Fitting a nanobody to a bacterial OmpA-like domain

The surface covered by the nanobody lay on a bacterial OmpA-like domain-containing protein and had two parts. One was a helical face of glutamine, asparagine, alanine and leucine. The other was formed by neighbouring loops that mixed polar, acidic and hydrophobic side chains.

Target sequence: MRQLTEITVSGYFSQEIDFPAVLQRQSQALQDLVRDEVIAPLAGAETVPGDGKFCVVTIIGHSDRVDTPGLTSEQRRAQELNASQLRAESAQAFLFSELFALVQGAGGTPPVDLASTQNGAIWTVAVGAADLIHTVPANETQRRENRRVVFQVSAFTP

Starting nanobody: QLQLVESGGGLVQPGGSLRLSCEASGFIFRDNPIYWYRQAPGKQRELVAFIFINRFTIYADSVKGRFTISRDNAKNTVYLQMNSLRPEDTAIYYCAKDDDDEEGEKYYWGKGTPVTVSS

Predicted starting complex, target first:
């Protein structure tokens, strides 16, 4: 059975990049979704080699529009891309840490790093401010909604 | 308490060099990008340089190639090395960090360190 799931975690403060801190501020329901729909399939794919399970997680990092006076358009786009990259990488590191713990706790041999995974993969994509939820945000709350990571999970169970 | 304390300013002749320091406390320094701004008499504050947590840097065109921003996370300090100084670099130099209070100021500012480039 193939499962396709998309989960958004938003609410980053300006220049904040630390995914665990952002996740901790979310409702318990969203924290449970990340655990159950992102981390668990990923760990399941790594626990028993050769059982035919696969899981690919693509983490898409987003920024808000940078409008800092005195920056050129090129500098603004570069800062947007950099922030989105770091958000995606922070989320990737968190997923790997959780994957490690779950595989070990289930009696498997956890991968020692991201390059050592067998049937699981965690990819990052940085899009800067190329895909805004609010193209003209009215307030800081809307800006925090633009600052987000999106988990796209493709899981397969025989 | 959050503090940003600039130092290292002074009087220097054109073509000279200065190194400014910004010592930070009251927040997790290594998780925060830091800005250098300057304000010349009668002008608005303008960005000079910006350093992100991964040491990604941005420089204003007017200082590019002459100024270098760097950070030392062990000392909670950001530096601005200013070379080939010109009279138009005369200003009060401030370090700053983002303030994410929805209702508050956009930046937390240091008190500034004056730099005068003059014969």
């Amino acid at each position: 059975m193939r499962q396709l799931t998309e989960i958004t975690v938003s609410g980053y403060f300006s220049q904040e990049i630390d995914f665990p801190a952002v996740l901790q501020r979310q409702s318990q329901a969203l924290q449970d979704l990340v655990r159950d729909e992102v981390i668990a399939p990923l760990a399941g794919a790594e626990t028993v080699p050769g059982d035919g399970k696969f899981c690919v997680v693509t983490i898409i990092g987003h920024s808000d529009r940078v409008d800092t006076p005195g920056l050129t358009s090129e500098q603004r786009r570069a800062q947007e891309l950099n922030a989105s990259q770091l958000r995606a990488e922070s989320a990737q590191a968190f997923l790997f840490s959780e994957l490690f713990a779950l595989v070990q706790g289930a009696g498997g041999t956890p991968p020692v790093d991201l390059a050592s995974t067998q049937n699981g993969a965690i990819w990052t994509v940085a899009v800067g401010a190329a895909d805004l939820i609010h193209t003209v945000p009215a307030n800081e709350t809307q800006r925090r909604e633009n600052r987000r990571v999106v988990f796209q999970v493709s899981a397969f169970t025989p | 308490q959050l503090q940003l304390v600039e130092s290292g300013g002074g009087l220097v002749q054109p073509g000279g060099s200065l190194r400014l320091s910004c010592e930070a406390s009251g927040f997790i320094f290594r998780d925060n990008p830091i800005y250098w701004y300057r304000q010349a008499p009668g002008k608005q504050r303008e960005l000079v340089a910006f350093i992100f947590i991964n040491r990604f840097t941005i420089y204003a065109d007017s200082v590019k190639g002459r100024f270098t921003i760097s950070r030392d996370n062990a000392k909670n300090t950001v530096y601005l090395q200013m070379n080939s100084l010109r009279p138009e670099d005369t200003a009060i130099y401030y370090c700053a960090k983002d303030d994410d209070d929805e209702e508050g100021e956009k930046y937390y500012w240091g008190k500034g360190t004056p730099v005068t480039v003059s014969s």

Residues are numbered sequentially along each chain, not by an antibody scheme. All structures and binding effects were model predictions, and experiments might show something different. Each step mutated the working design, the best one found up to that point.

The first step made F56L in the binder's CDR2, and what it did was reduce predicted binding. Neither version could be placed reliably on the target, so no contacts explained the loss. Phe56 stayed.

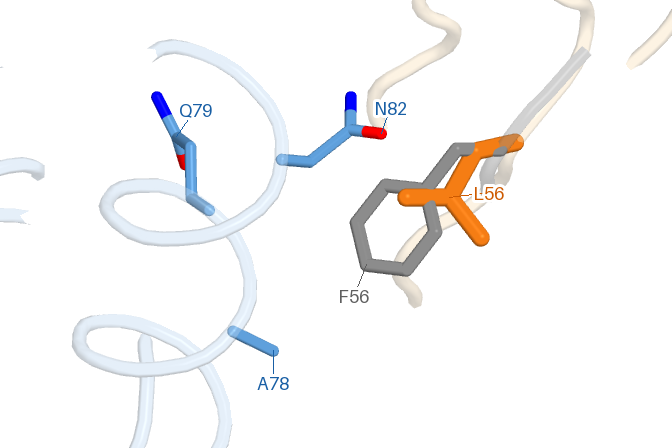
F56L beside target Ala78, Gln79 and Asn82, with the old side chain gray, the new one orange and target residues blue. The close-ups each come from a single predicted structure, whose polar contacts are dashed; the text counts only contacts that most of the models share.

Carrying D100W in CDR3, the binder was predicted to attach more firmly. It now had a defined position, in which Trp100 lay against target Phe13, Ser14 and Glu16 and hydrogen-bonded to the Ser14 backbone. An indole offers a broad surface and a hydrogen-bond donor, which probably suited this acidic loop better than a carboxylate did. The mutation entered the working design.

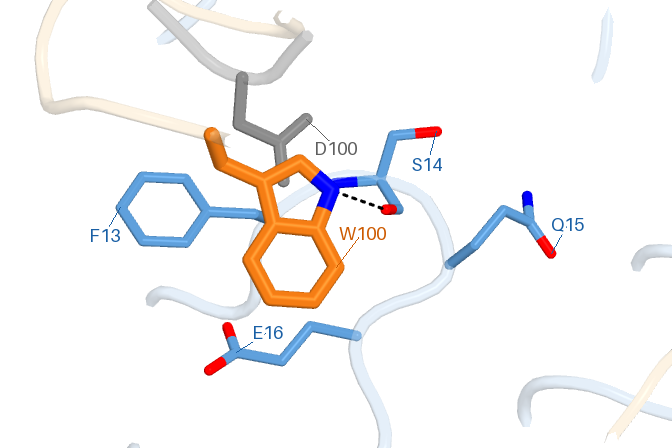
D100W beside target Phe13, Ser14, Gln15 and Glu16.

With Y59W in CDR2, computed binding went down. Tyr59 had hydrogen-bonded to target Gln75 through its backbone, and the mutant had no dependable placement. A backbone bond needs no particular side chain, so that contact did not explain the result. The mutation was set aside.

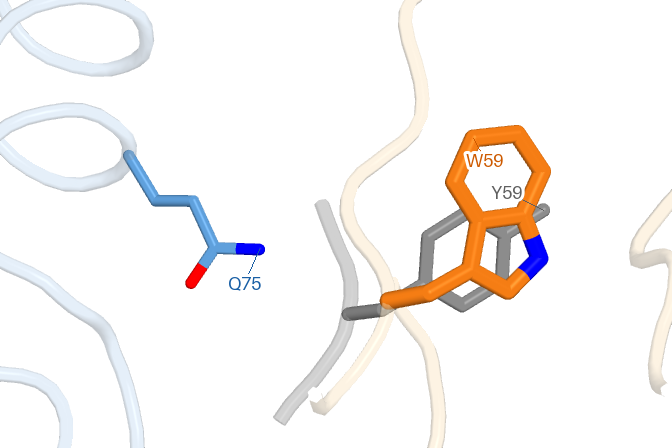
Y59W beside target Gln75.

What F56S, I58S, Y59T and W100A did together was sharply reduce predicted binding. Binder Phe56 had rested on target Ala78, Gln79 and Asn82, and Ile58 on Leu71, Gln75 and Gln79, while Tyr59 bonded to Gln75 and Trp100 covered the Phe13 loop. The mutant lacked a clear binding position. Smaller side chains probably removed too much packing surface, although no single mutation could be blamed. All four were discarded.

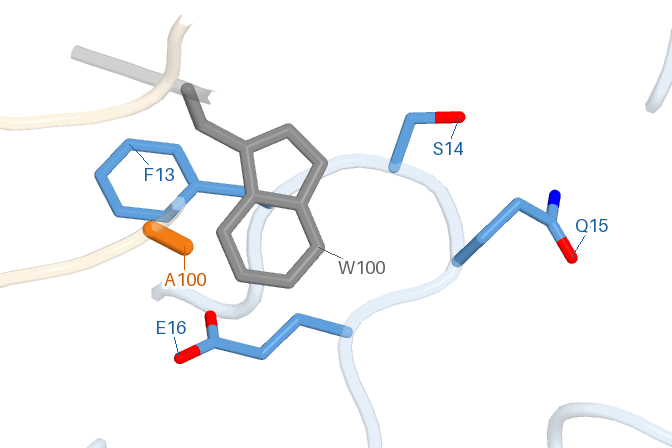
W100A, with the variant laid onto the earlier design's pose, beside target Phe13, Ser14, Gln15 and Glu16.

Carrying W100R, the binder was expected to attach less firmly. The contacts of Trp100 with target Phe13, Ser14 and Glu16 gave way to an uncertain placement. Arginine might seem a natural partner for an acidic loop, but its charge apparently could not replace the flat ring. Trp100 was retained.

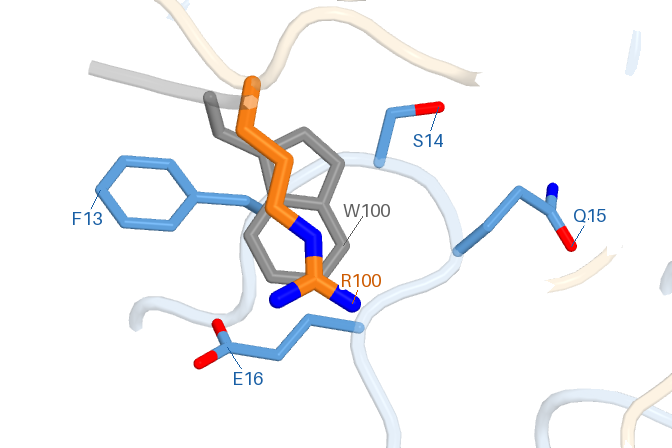
W100R beside target Phe13, Ser14, Gln15 and Glu16.

The next step paired F50L in CDR2 with E105D in CDR3, and modelled binding went up. Both positions actually lost contact: Leu50 only grazed target Gln79, where Phe50 had packed, and Asp105 gave up the hydrogen bond and packing of Glu105 with target Ser14. Binder Glu102 also lost a backbone hydrogen bond to target Arg144. In exchange, binder Pro33 and Asp98 gained contact with target Gln15, and binder Ile53 with target Leu86. The shorter side chains may have let the nanobody settle differently. Both mutations were carried forward.

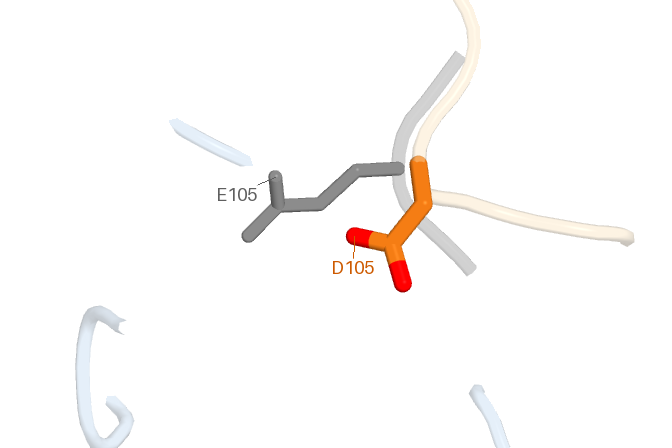
E105D, with the old binder laid onto the new pose and no target residue near enough to draw.

W100R was then tried on this new working design, and its effect was to reduce predicted binding. Arg100 still lay against target Phe13 and Glu16, but lacked the tryptophan's hydrogen bond to the Ser14 backbone. This suggested that the indole was useful for positioning a donor as well as for covering surface. Trp100 again stayed.

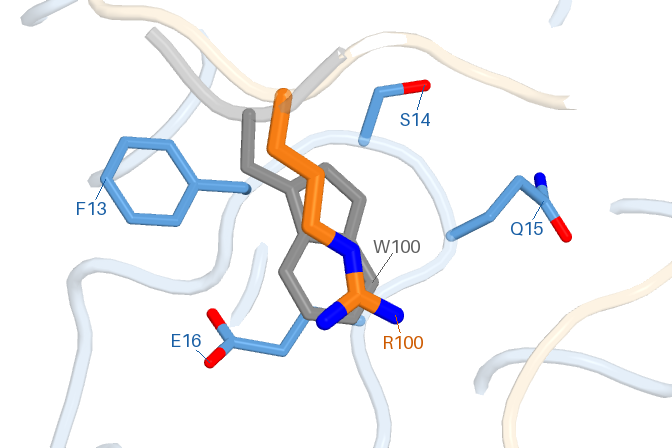
W100R with target Phe13, Ser14, Gln15 and Glu16 drawn nearby.

Carrying I53V, Y59W, E102D and Y107F, the binder was predicted to hold the target more firmly. Val53 kept contact with target Leu86 but not Ile17, Trp59 kept the backbone bond to target Gln75, and Asp102 kept the salt bridge to target Arg144. Phe107 settled against target Thr68 and Pro69, where Tyr107 had made no lasting contact, and binder Asp98 gained packing against target Ser14. The added loop contacts were a plausible source of the gain, but no mutation was isolated. All four were adopted, including Y59W, which had been unfavorable alone in an earlier background.

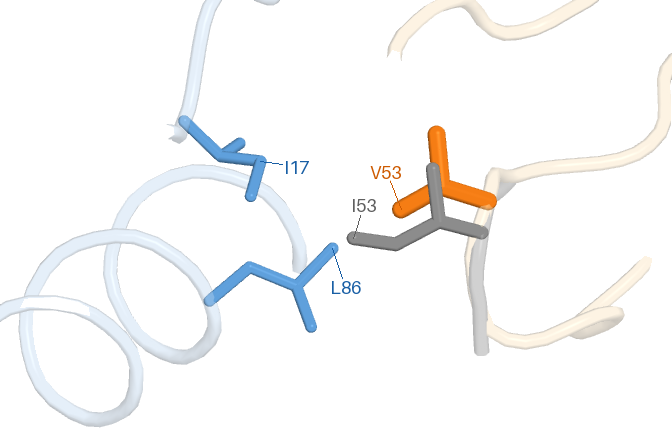
I53V beside target Ile17 and Leu86.

With R30S in CDR1, computed binding stayed about where it was. Neither arginine nor serine touched the target consistently, which probably explained why removing the charge mattered so little. The working design kept Arg30.

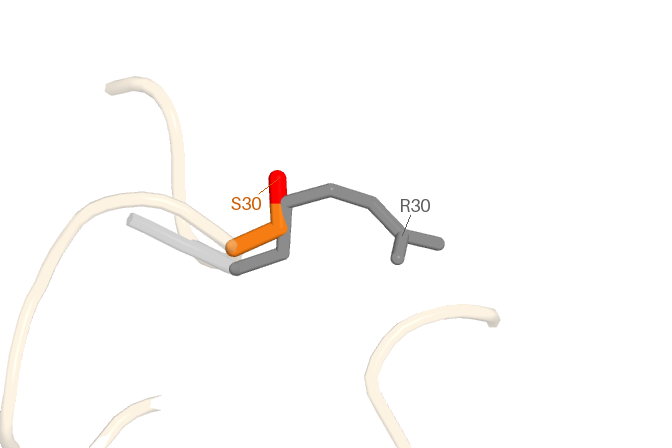
R30S, with no target residue near enough to draw.

The joint effect of V53L and D98Y was to cut predicted binding severely. Val53 had touched target Leu86, while Asp98 had hydrogen-bonded to target Ser14 and fitted against Ser14 and Gln15. The mutant could not be positioned with confidence. A bulky ring in place of a small polar contact was a likely cause, though the leucine could have contributed. Neither was kept.

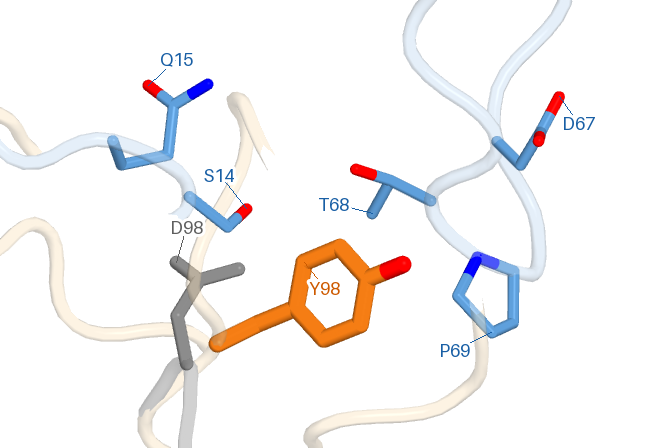
D98Y, with the variant laid onto the earlier design's pose, among target Ser14, Gln15, Asp67, Thr68 and Pro69.

Bearing N54L, W59S, D98Q and D101F, the binder was expected to attach far less firmly. Asn54 had hydrogen-bonded to target Asn82 and touched Leu86, Trp59 and Asp98 had bonded to target Gln75 and Ser14 respectively, and Asp101 had only brushed target Phe13 and Glu140. No reliable arrangement remained. A leucine side chain cannot hydrogen-bond, and glutamine changes both the reach and the charge of aspartate, so disrupted polar contacts may have been responsible. The whole set was dropped.

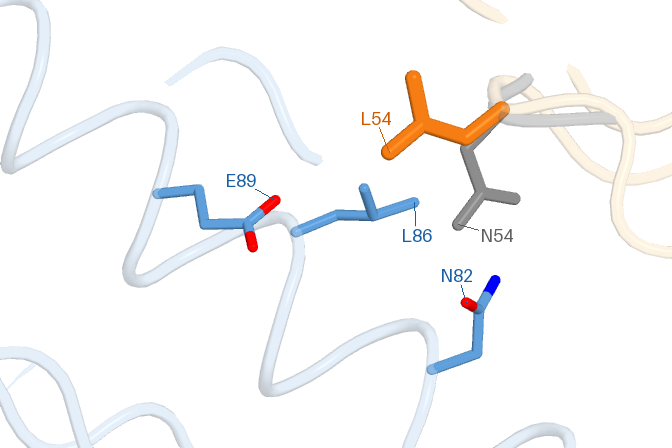
N54L, with the variant laid onto the earlier design's pose, beside target Asn82, Leu86 and Glu89.

With D105Y alone, modelled binding went down steeply. In the working design, Asp105 had come to form a salt bridge with target Arg143, while sitting near the like charges of target Asp67 and Glu140. With tyrosine there, the binder found no convincing position. This charged patch perhaps had no room for a large aromatic ring. Asp105 remained.

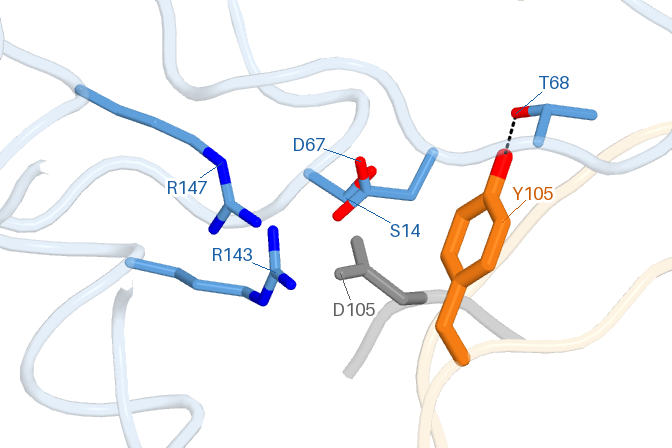
D105Y among target Ser14, Asp67, Thr68, Arg143 and Arg147.

What G104E in CDR3 did was boost predicted binding. Gly104 had scarcely reached target Glu140, and Glu104 made no persistent contact, so the benefit appeared indirect. Binder Lys106 gained packing against target Thr68 and Pro69, while Asp105 lost both its salt bridge and its closeness to the two target carboxylates. Replacing a flexible glycine may have reshaped the loop, trading an ion pair for more packing and less repulsion. The mutation joined the working design.

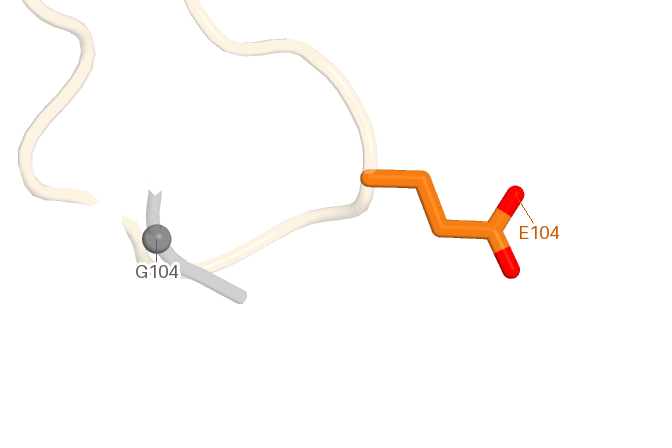
G104E, with the old binder laid onto the new pose and no target residue close enough to show.

Carrying I58F and D98L, the binder was predicted to attach much less firmly. Ile58 had fitted against target Gln75, Ala78 and Gln79, and Asp98 against target Ser14 and Gln15, whereas the mutant had no well-defined placement. Phenylalanine may have crowded the helix, and leucine could not supply a side-chain hydrogen bond to Ser14, but the two effects could not be separated. Both mutations were rejected.

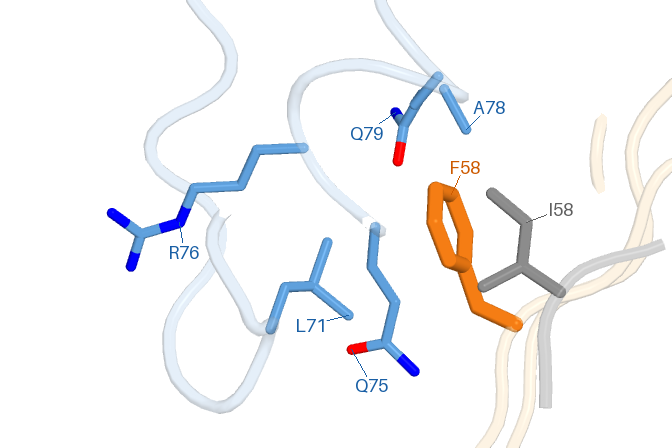
I58F beside target Leu71, Gln75, Arg76, Ala78 and Gln79.

With F56N, computed binding went down. Phe56 had lain against target Ala78 and Asn82, and Asn56 formed a hydrogen bond to Asn82 instead. Elsewhere, binder Leu50 gained contact with target Gln79, and binder Lys106 lost contact with target Thr68. Since leucine had also fared worse at position 56, the helix seemed to prefer a broad aromatic face to a smaller side chain, whether polar or not. Phe56 was kept.

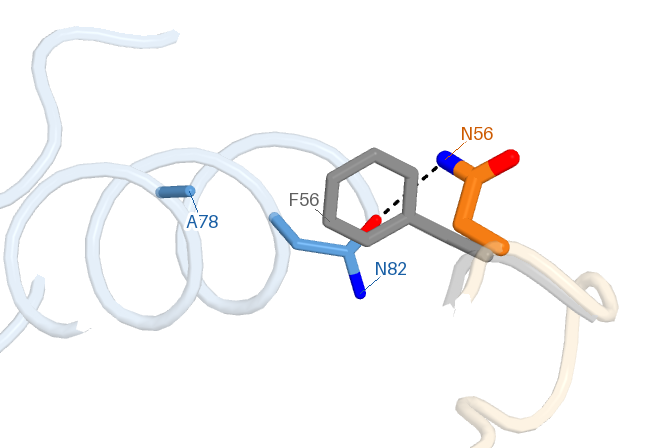
F56N beside target Ala78 and Asn82.

The best design overall was therefore the one reached with G104E, which carried F50L, I53V, Y59W, D100W, E102D, G104E, E105D and Y107F. It was predicted to bind far better than the starting nanobody, although confidence in its modelled interface was only moderate.

Final nanobody: QLQLVESGGGLVQPGGSLRLSCEASGFIFRDNPIYWYRQAPGKQRELVALIFVNRFTIWADSVKGRFTISRDNAKNTVYLQMNSLRPEDTAIYYCAKDDWDDEEDKFYWGKGTPVTVSS

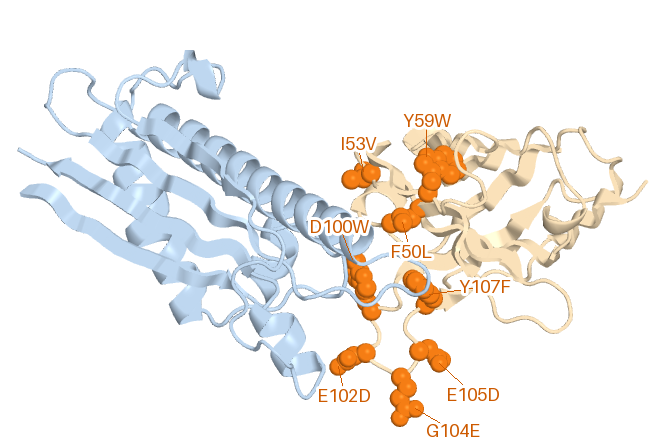
The whole final complex, with the target pale blue, the binder pale orange and side chains that differ from the start as orange spheres.

Taken together, the predictions favored a binder that covered the target's helix with CDR2 and its loops with CDR3. On the helix, they favored an aromatic ring at binder position 56, accompanied by Phe52, branched aliphatic side chains at 53 and 58, and Asn54 bonding to target Asn82. Position 59 made its contact through the backbone. On the loops, the clearest preference was for tryptophan at binder position 100, which combined packing with a hydrogen bond to the target backbone. A small polar Asp98 also appeared useful, although it was never changed alone. Binder Lys106 paired with target Asp67 and, with Phe107, Tyr35, Tyr37, Leu47 and Leu50, covered the target from Thr68 to Leu71.

The predictions favored glutamate over glycine at binder position 104, despite its lack of steady contact. They disfavored giving up the rings at 56 or 100, placing tyrosine at 105, and every tested combination that replaced Asn54, Ile58 or Asp98.